Minibinder designs against a bacterial RelE/ParE-like toxin

The binder covered a mostly helical surface of the RelE/ParE-like toxin from a bacterial toxin-antitoxin system, where aromatic and aliphatic side chains lay among charged ones. It also reached the target's N-terminal segment and nearby strands and loops. Every complex was modeled, and the binding outcomes were predicted from those models, not measured.

Target: MPIQHKIYPEARRRMIDIWHYTDKKWGEQQADKYIRGIYNAIEKASESKYLWRKVEHEEIKGIFYIIYQYHHIFFRELSEGRLGVVNVLHSRMDIPSRLKESIE

Starting binder, 73 residues in three helices: NAEPSDEEMDDFFLRAERGEFSEYAEKAARYFALFDALLESLGFGEDIDTEEWFDRLLEFLRKKSRADRAAAQ

Predicted complex (target, then binder):
Amino acid sequence: MPIQHKIYPEARRRMIDIWHYTDKKWGEQQADKYIRGIYNAIEKASESKYLWRKVEHEEIKGIFYIIYQYHHIFFRELSEGRLGVVNVLHSRMDIPSRLKESIE
Amino acid sequence: NAEPSDEEMDDFFLRAERGEFSEYAEKAARYFALFDALLESLGFGEDIDTEEWFDRLLEFLRKKSRADRAAAQ
Repeated sequence: MPIQHKIYPEARRRMIDIWHYTDKKWGEQQADKYIRGIYNAIEKASESKYLWRKVEHEEIKGIFYIIYQYHHIFFRELSEGRLGVVNVLHSRMDIPSRLKESIE
Repeated sequence: NAEPSDEEMDDFFLRAERGEFSEYAEKAARYFALFDALLESLGFGEDIDTEEWFDRLLEFLRKKSRADRAAAQ
């Protein structure tokens, strides 16, 4: 049965950014490879809760993440094994600040 | 071009996401709006399965990027 994870608007925008920057710098094949890697990481996370890391911040509740290469993929747990992917941020960004913007 | 090194990719993504390449952000925002409109016109709201969503996203991005390059010639 196909899984209907929810890809939130900020996460959608960031993945389009990542594809576009990668395509301009290194070409379409590299851009596709990276975005496909993000998809595979999301699917792996949905199958394996032991991979989840929790965002530890007083103002950010119920958000988990996994790391794919240079990015943190942030998500929350939804019903029926689905994930809500709330953002995708480079690992060295100011993550609490950017996540609070995504939630608000 | 050769495959990028880990250091090259890490640095580039960081700089891009900090806004050093603002022209890319504007184009990406337009792509986002067009892709959402495309899915809506095909009857795919938020109920599309994730694998199909990614397949359609990549197909759209490739087609749009190629079309933009052709129009710029």

Each design was made from, and compared with, the best design so far. Substitutions always refer to the binder.

The first design put phenylalanine in place of Tyr24, which lay against the target's His20, Tyr21 and Lys24. Predicted binding hardly changed. The ring now met target Ile16, Trp19 and His20, perhaps trading one patch for an equivalent one. The substitution was not kept.

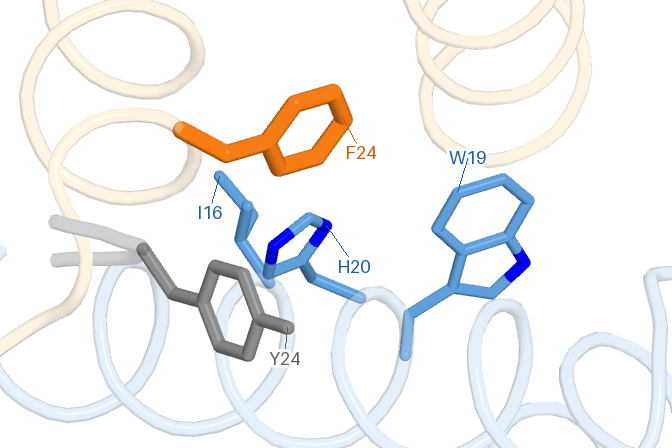
Phenylalanine in place of Tyr24 near target Ile16, Trp19 and His20, with the old side chain gray and overlaid on the new pose, the new one orange and target residues blue. The close-ups each come from a single predicted structure, whose polar contacts are dashed; the text counts only contacts that most of the models share.

Next came threonine in place of Pro4, isoleucine in place of Ala16, leucine in place of Glu17 and histidine in place of Ala25. On the target, the proline had touched Trp26 and Gln30, both alanines had been near Tyr21, and the glutamate had hydrogen-bonded to His71 and the His90 backbone. The set was predicted to diminish binding and was dropped. Thr4, Ile16 and Leu17 found no lasting partners, and His25 only grazed target Arg14 and Asp17. The first helix probably lost its footing, though no single substitution could be blamed.

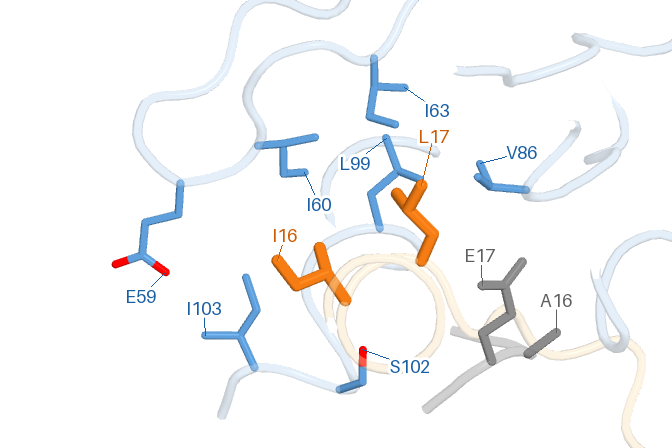
Leucine and isoleucine in place of Glu17 and Ala16, old binder overlaid, with target residues including Glu59, Ile60 and Val86.

Glutamate went in place of Asp49, a loop residue resting on the target's Pro2. The predicted effect was neutral. The longer acid made the same contact, and the starting design stayed.

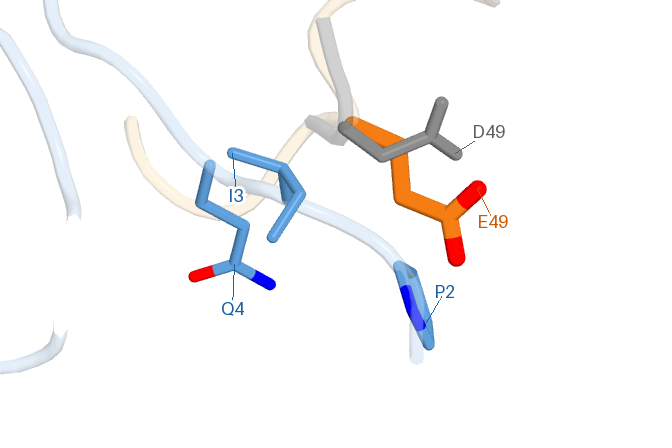
Glutamate in place of Asp49, with target Pro2, Ile3 and Gln4.

That substitution returned alongside phenylalanine in place of Leu14 and glutamates in place of Ala33 and Leu34. Leu14 had touched the target's His90 and Arg92, while positions 33 and 34 had no regular partners. The combination was predicted to stabilize the complex, and all four were carried forward. Phe14 additionally reached target Met93, while Glu33 and Glu34 stayed clear of the target. The broader ring was a plausible contributor, but was never tested alone.

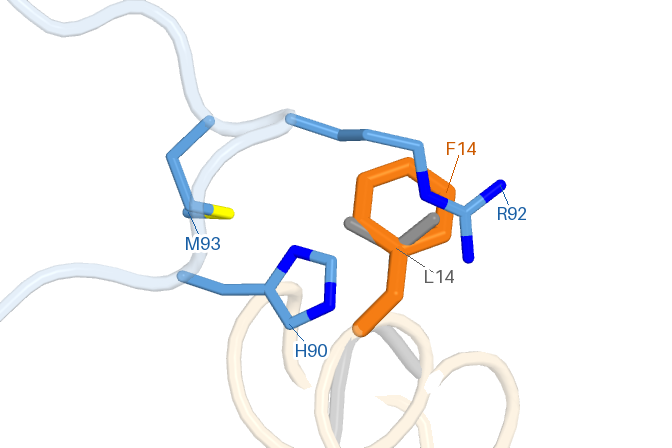
Phenylalanine in place of Leu14, with target His90, Arg92 and Met93.

Another design had leucine in place of Asp10, valine in place of Glu49, and arginines in place of Ala28 and Leu58. On the target, Asp10 had bonded to His90 and Arg92, Glu49 had touched Pro2, Ala28 had met Asp17 and His20, and Leu58 had lain against Asp32, Ile35 and Arg36. The predicted effect was negative, so none was kept. Val49 gained a backbone hydrogen bond to target His5, and Arg28 paired with target Asp17. However, Leu10 could not form the salt bridge, and the new arginines approached target Arg14 and Arg36, so repulsion may have contributed.

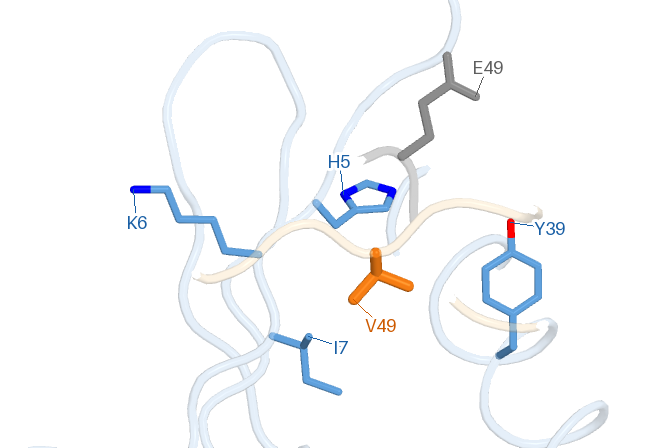
Valine in place of Glu49, old binder overlaid, with target His5, Lys6, Ile7 and Tyr39.

Serine was tried in place of Arg62, which formed a salt bridge with the target's Asp32 but sat close to its Arg36. Predicted stability was about the same, and arginine stayed. Ser62 hydrogen-bonded to target Glu28, and the lost bridge apparently mattered little.

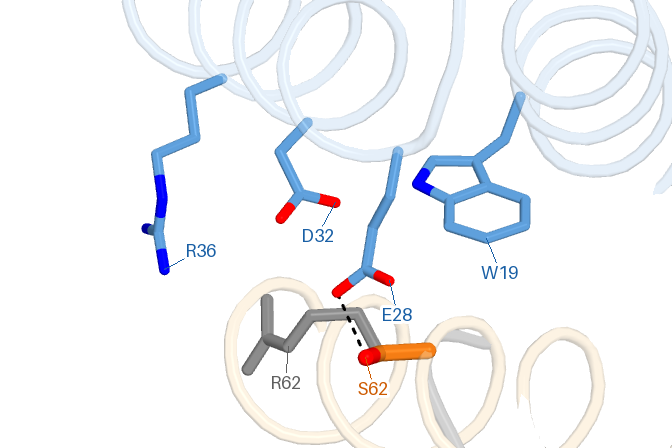
Serine in place of Arg62, with target Trp19, Glu28, Asp32 and Arg36.

One helical turn along, methionine went in place of Arg66, a salt-bridge partner of the target's Glu28. This was predicted to destabilize the complex and was discarded. The uncharged side chain made no persistent contact, suggesting that positive charge was useful here.

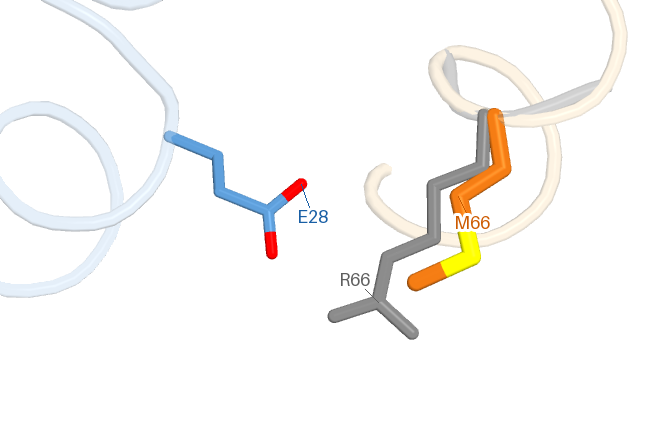
Methionine in place of Arg66, with target Glu28.

Asparagine was put in place of Asp11, which only brushed the target's Arg92. Predicted binding held level. The amide hydrogen-bonded to that arginine, seemingly an even exchange for the charge, and was not adopted.

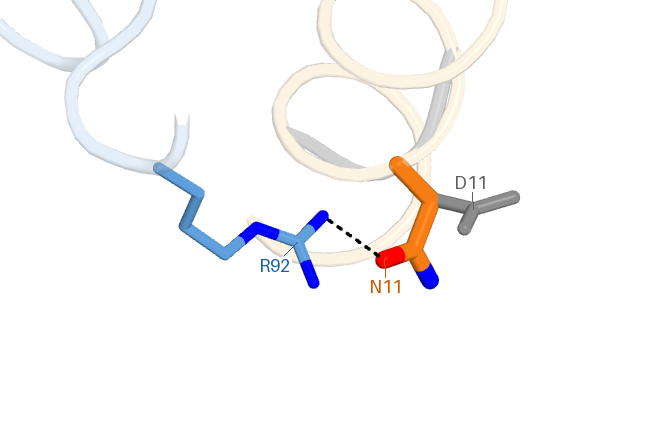
Asparagine in place of Asp11, with target Arg92.

In the second helix, glutamate went in place of Asp36, which paired with the target's Arg12. It was predicted to boost binding and joined the best design so far. The salt bridge remained, perhaps with better geometry from the extra methylene. Binder Lys27 also no longer sat close to the like-charged target Lys24.

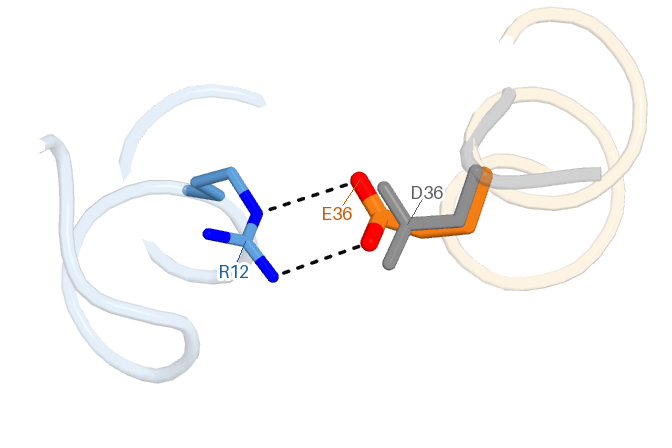
Glutamate in place of Asp36, with target Arg12.

The next design had leucine in place of Phe13, whose ring nestled against the target's Ile18, Tyr34, Tyr70 and His71. The predicted effect was positive, and leucine was retained. Leu13 touched its surroundings only lightly, while binder Glu17 left target His90 and settled against Tyr21 and His71. The smaller residue may have let the helix seat differently, but the contacts did not clearly explain the gain.

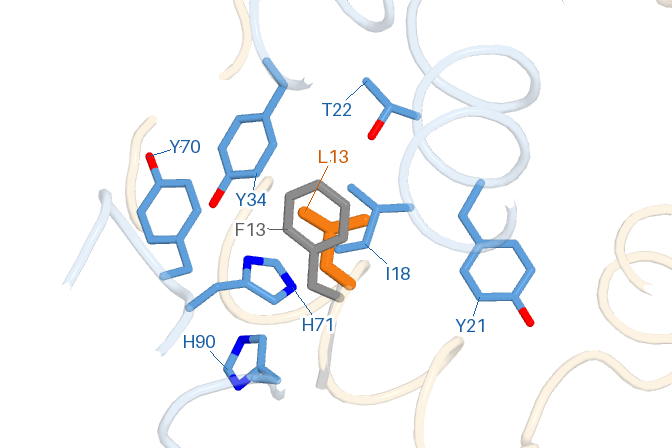
Leucine in place of Phe13, with target residues including Ile18, Tyr34, Tyr70 and His71.

Histidine was tested in place of Phe32, which lay across the target's Arg12, Arg13 and Ile16. The prediction showed no real difference, and phenylalanine stayed. Histidine kept all three partners, so a more polar ring seemed to serve equally well.

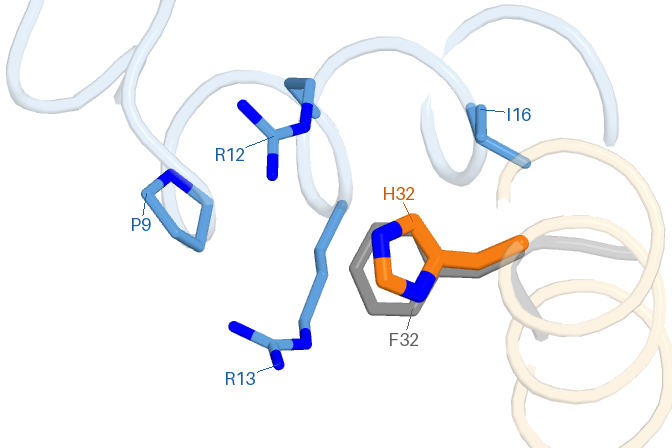
Histidine in place of Phe32, with target Pro9, Arg12, Arg13 and Ile16.

Glutamate in place of Arg62 reversed the charge facing the target's Glu28 and Asp32. Predicted binding was essentially unchanged, and the substitution was set aside. Glu62 lay against both acids despite their like charge. Together with the serine result, this suggested a tolerant position.

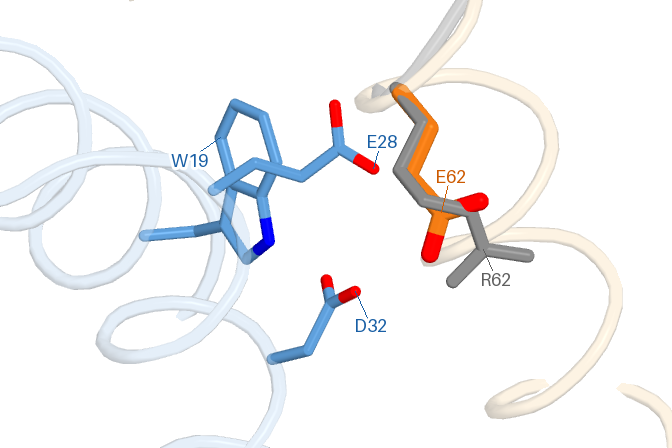
Glutamate in place of Arg62, with target Trp19, Glu28 and Asp32.

A further design combined isoleucine in place of Pro4, tyrosine in place of Glu8, serine in place of Glu17 and aspartate in place of Glu46. On the target, Pro4 had touched Trp26 and Gln30, Glu8 had grazed Trp26, Glu17 had hydrogen-bonded to His71, and Glu46 had paired with Lys6. The set was predicted to destabilize the complex severely and was rejected. The binder shifted, and although Ile4 and Tyr8 both met target Trp26, the shorter Ser17 and Asp46 held no partners. Binder Asp6 also lost target Tyr70. Losing several polar anchors together was a possible cause.

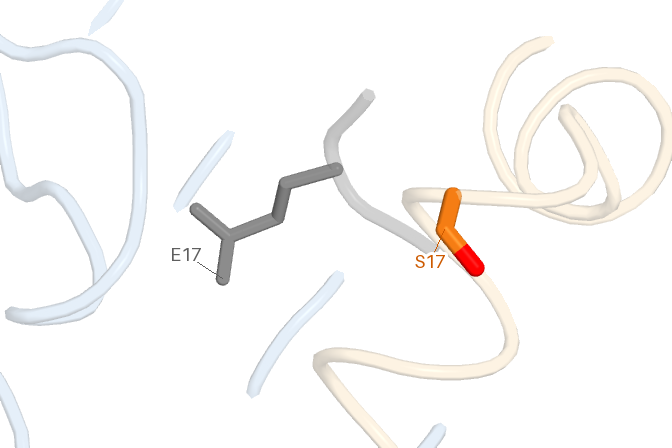
Serine in place of Glu17, with the old binder overlaid on the new pose.

Glycine went in place of Asp47, a loop residue with a backbone hydrogen bond to the target's Gln4. The predicted effect was negligible, and aspartate stayed. Gly47 scarcely reached that glutamine, suggesting the bond was dispensable.

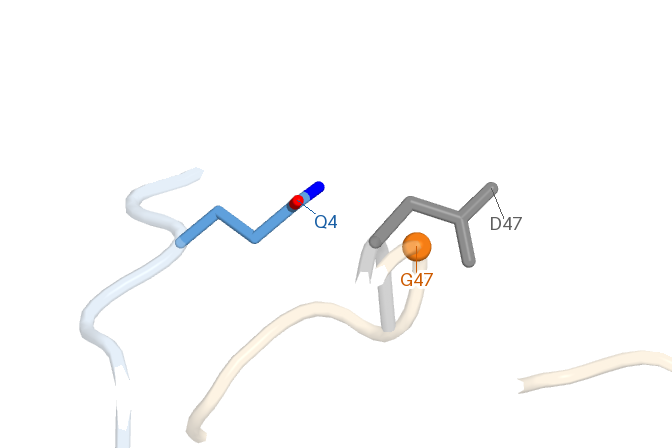
Glycine in place of Asp47, with target Gln4.

Asparagine was tried in place of Asp10, which touched the target's Tyr70, hydrogen-bonded to its His90 and paired with its Arg92. Binding was predicted to stay much the same, so it was not adopted. Asn10 kept the first two partners and swapped the salt bridge for a backbone hydrogen bond, implying that charge was not essential here.

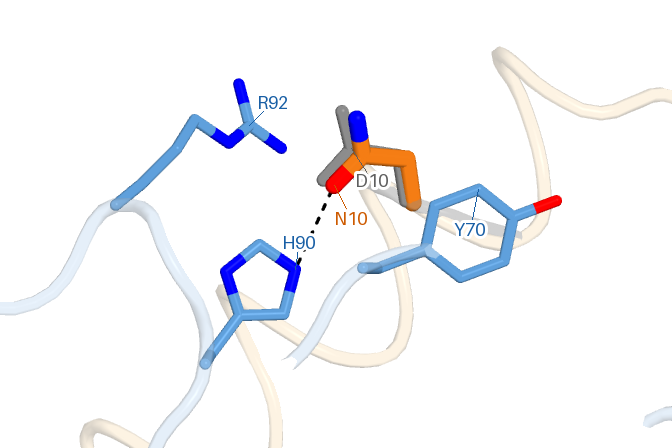
Asparagine in place of Asp10, with target Tyr70, His90 and Arg92.

Lysine was put in place of Arg66, the partner of the target's Glu28. The complex was predicted to be about as stable, and arginine remained. Lys66 made only slight contact, so, given the methionine result, nearby positive charge may have mattered more than a close bridge.

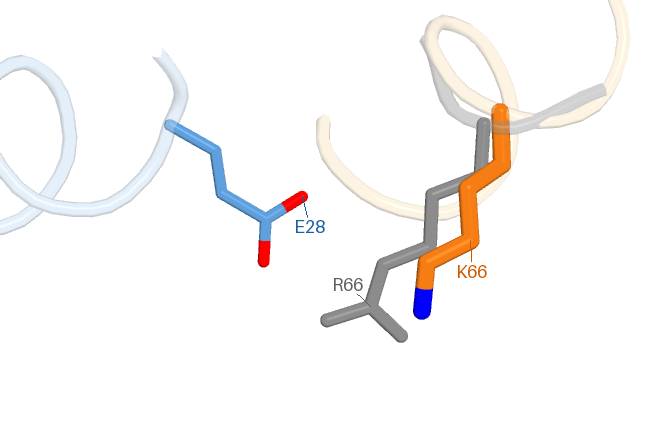
Lysine in place of Arg66, with target Glu28.

Glutamate went in place of Asp47, beside the target's Gln4. The predicted effect was neutral, and it was not kept. The backbone hydrogen bond survived, and, as with glycine, the side chain seemed unimportant.

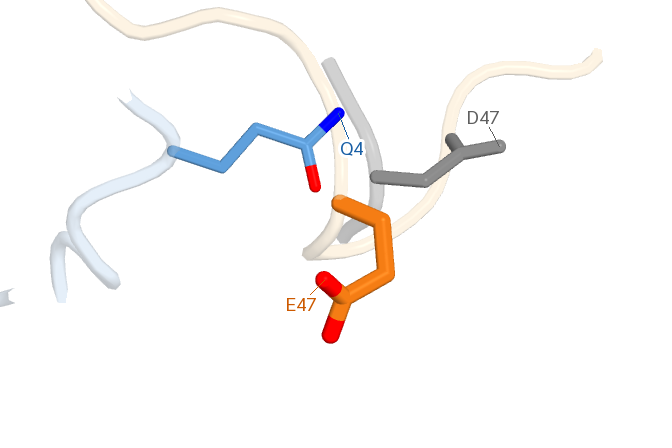
Glutamate in place of Asp47, with target Gln4.

In the third helix, asparagine went in place of Trp53, which rested on the target's Arg12 and Met15. This was predicted to diminish binding and was dropped. Asn53 held neither partner, and binder Asp47 and Thr50 lost hydrogen bonds to target Gln4 and Ile3. The large ring probably both covered the target helix and braced the neighboring loop.

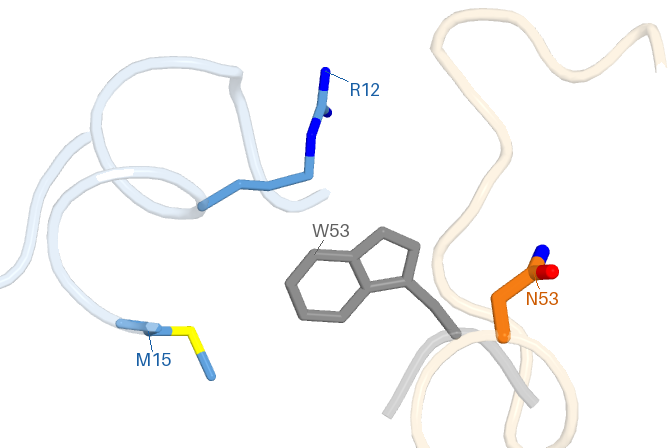
Asparagine in place of Trp53, with target Arg12 and Met15.

The best design overall carried Leu13, Phe14, Glu33, Glu34, Glu36 and Glu49, and was predicted to bind far better than the start, with a confidently modeled interface.

Final binder: NAEPSDEEMDDFLFRAERGEFSEYAEKAARYFEEFEALLESLGFGEDIETEEWFDRLLEFLRKKSRADRAAAQ

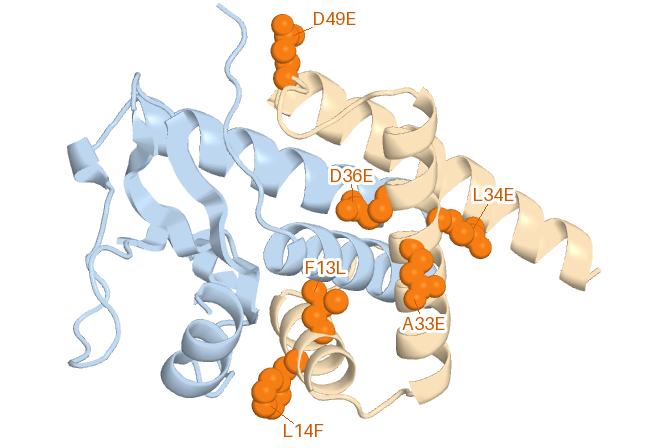
The final complex, with the target pale blue, the binder pale orange and side chains that differ from the start as orange spheres.

The predictions favored a binder with a large aromatic at 53 over target Arg12 and Met15, glutamate at 36 facing target Arg12, and a positive charge at 66 near target Glu28. Leucine was preferred to phenylalanine at 13, while support for phenylalanine at 14 came only from a combined design. Binder Phe12, Phe54, Leu57 and Leu61 supplied hydrophobic contact, and Thr50 hydrogen-bonded to the target's N-terminal backbone, but none was varied. Positions 47 and 62 were permissive, 24 and 32 accepted another ring, and 10 and 11 accepted an amide. The predictions argued against a small polar residue at 53 or an uncharged one at 66. Less certainly, since these changes came in groups, they discouraged replacing Pro4 and Glu17, shortening Glu46, or placing arginines near the target's own.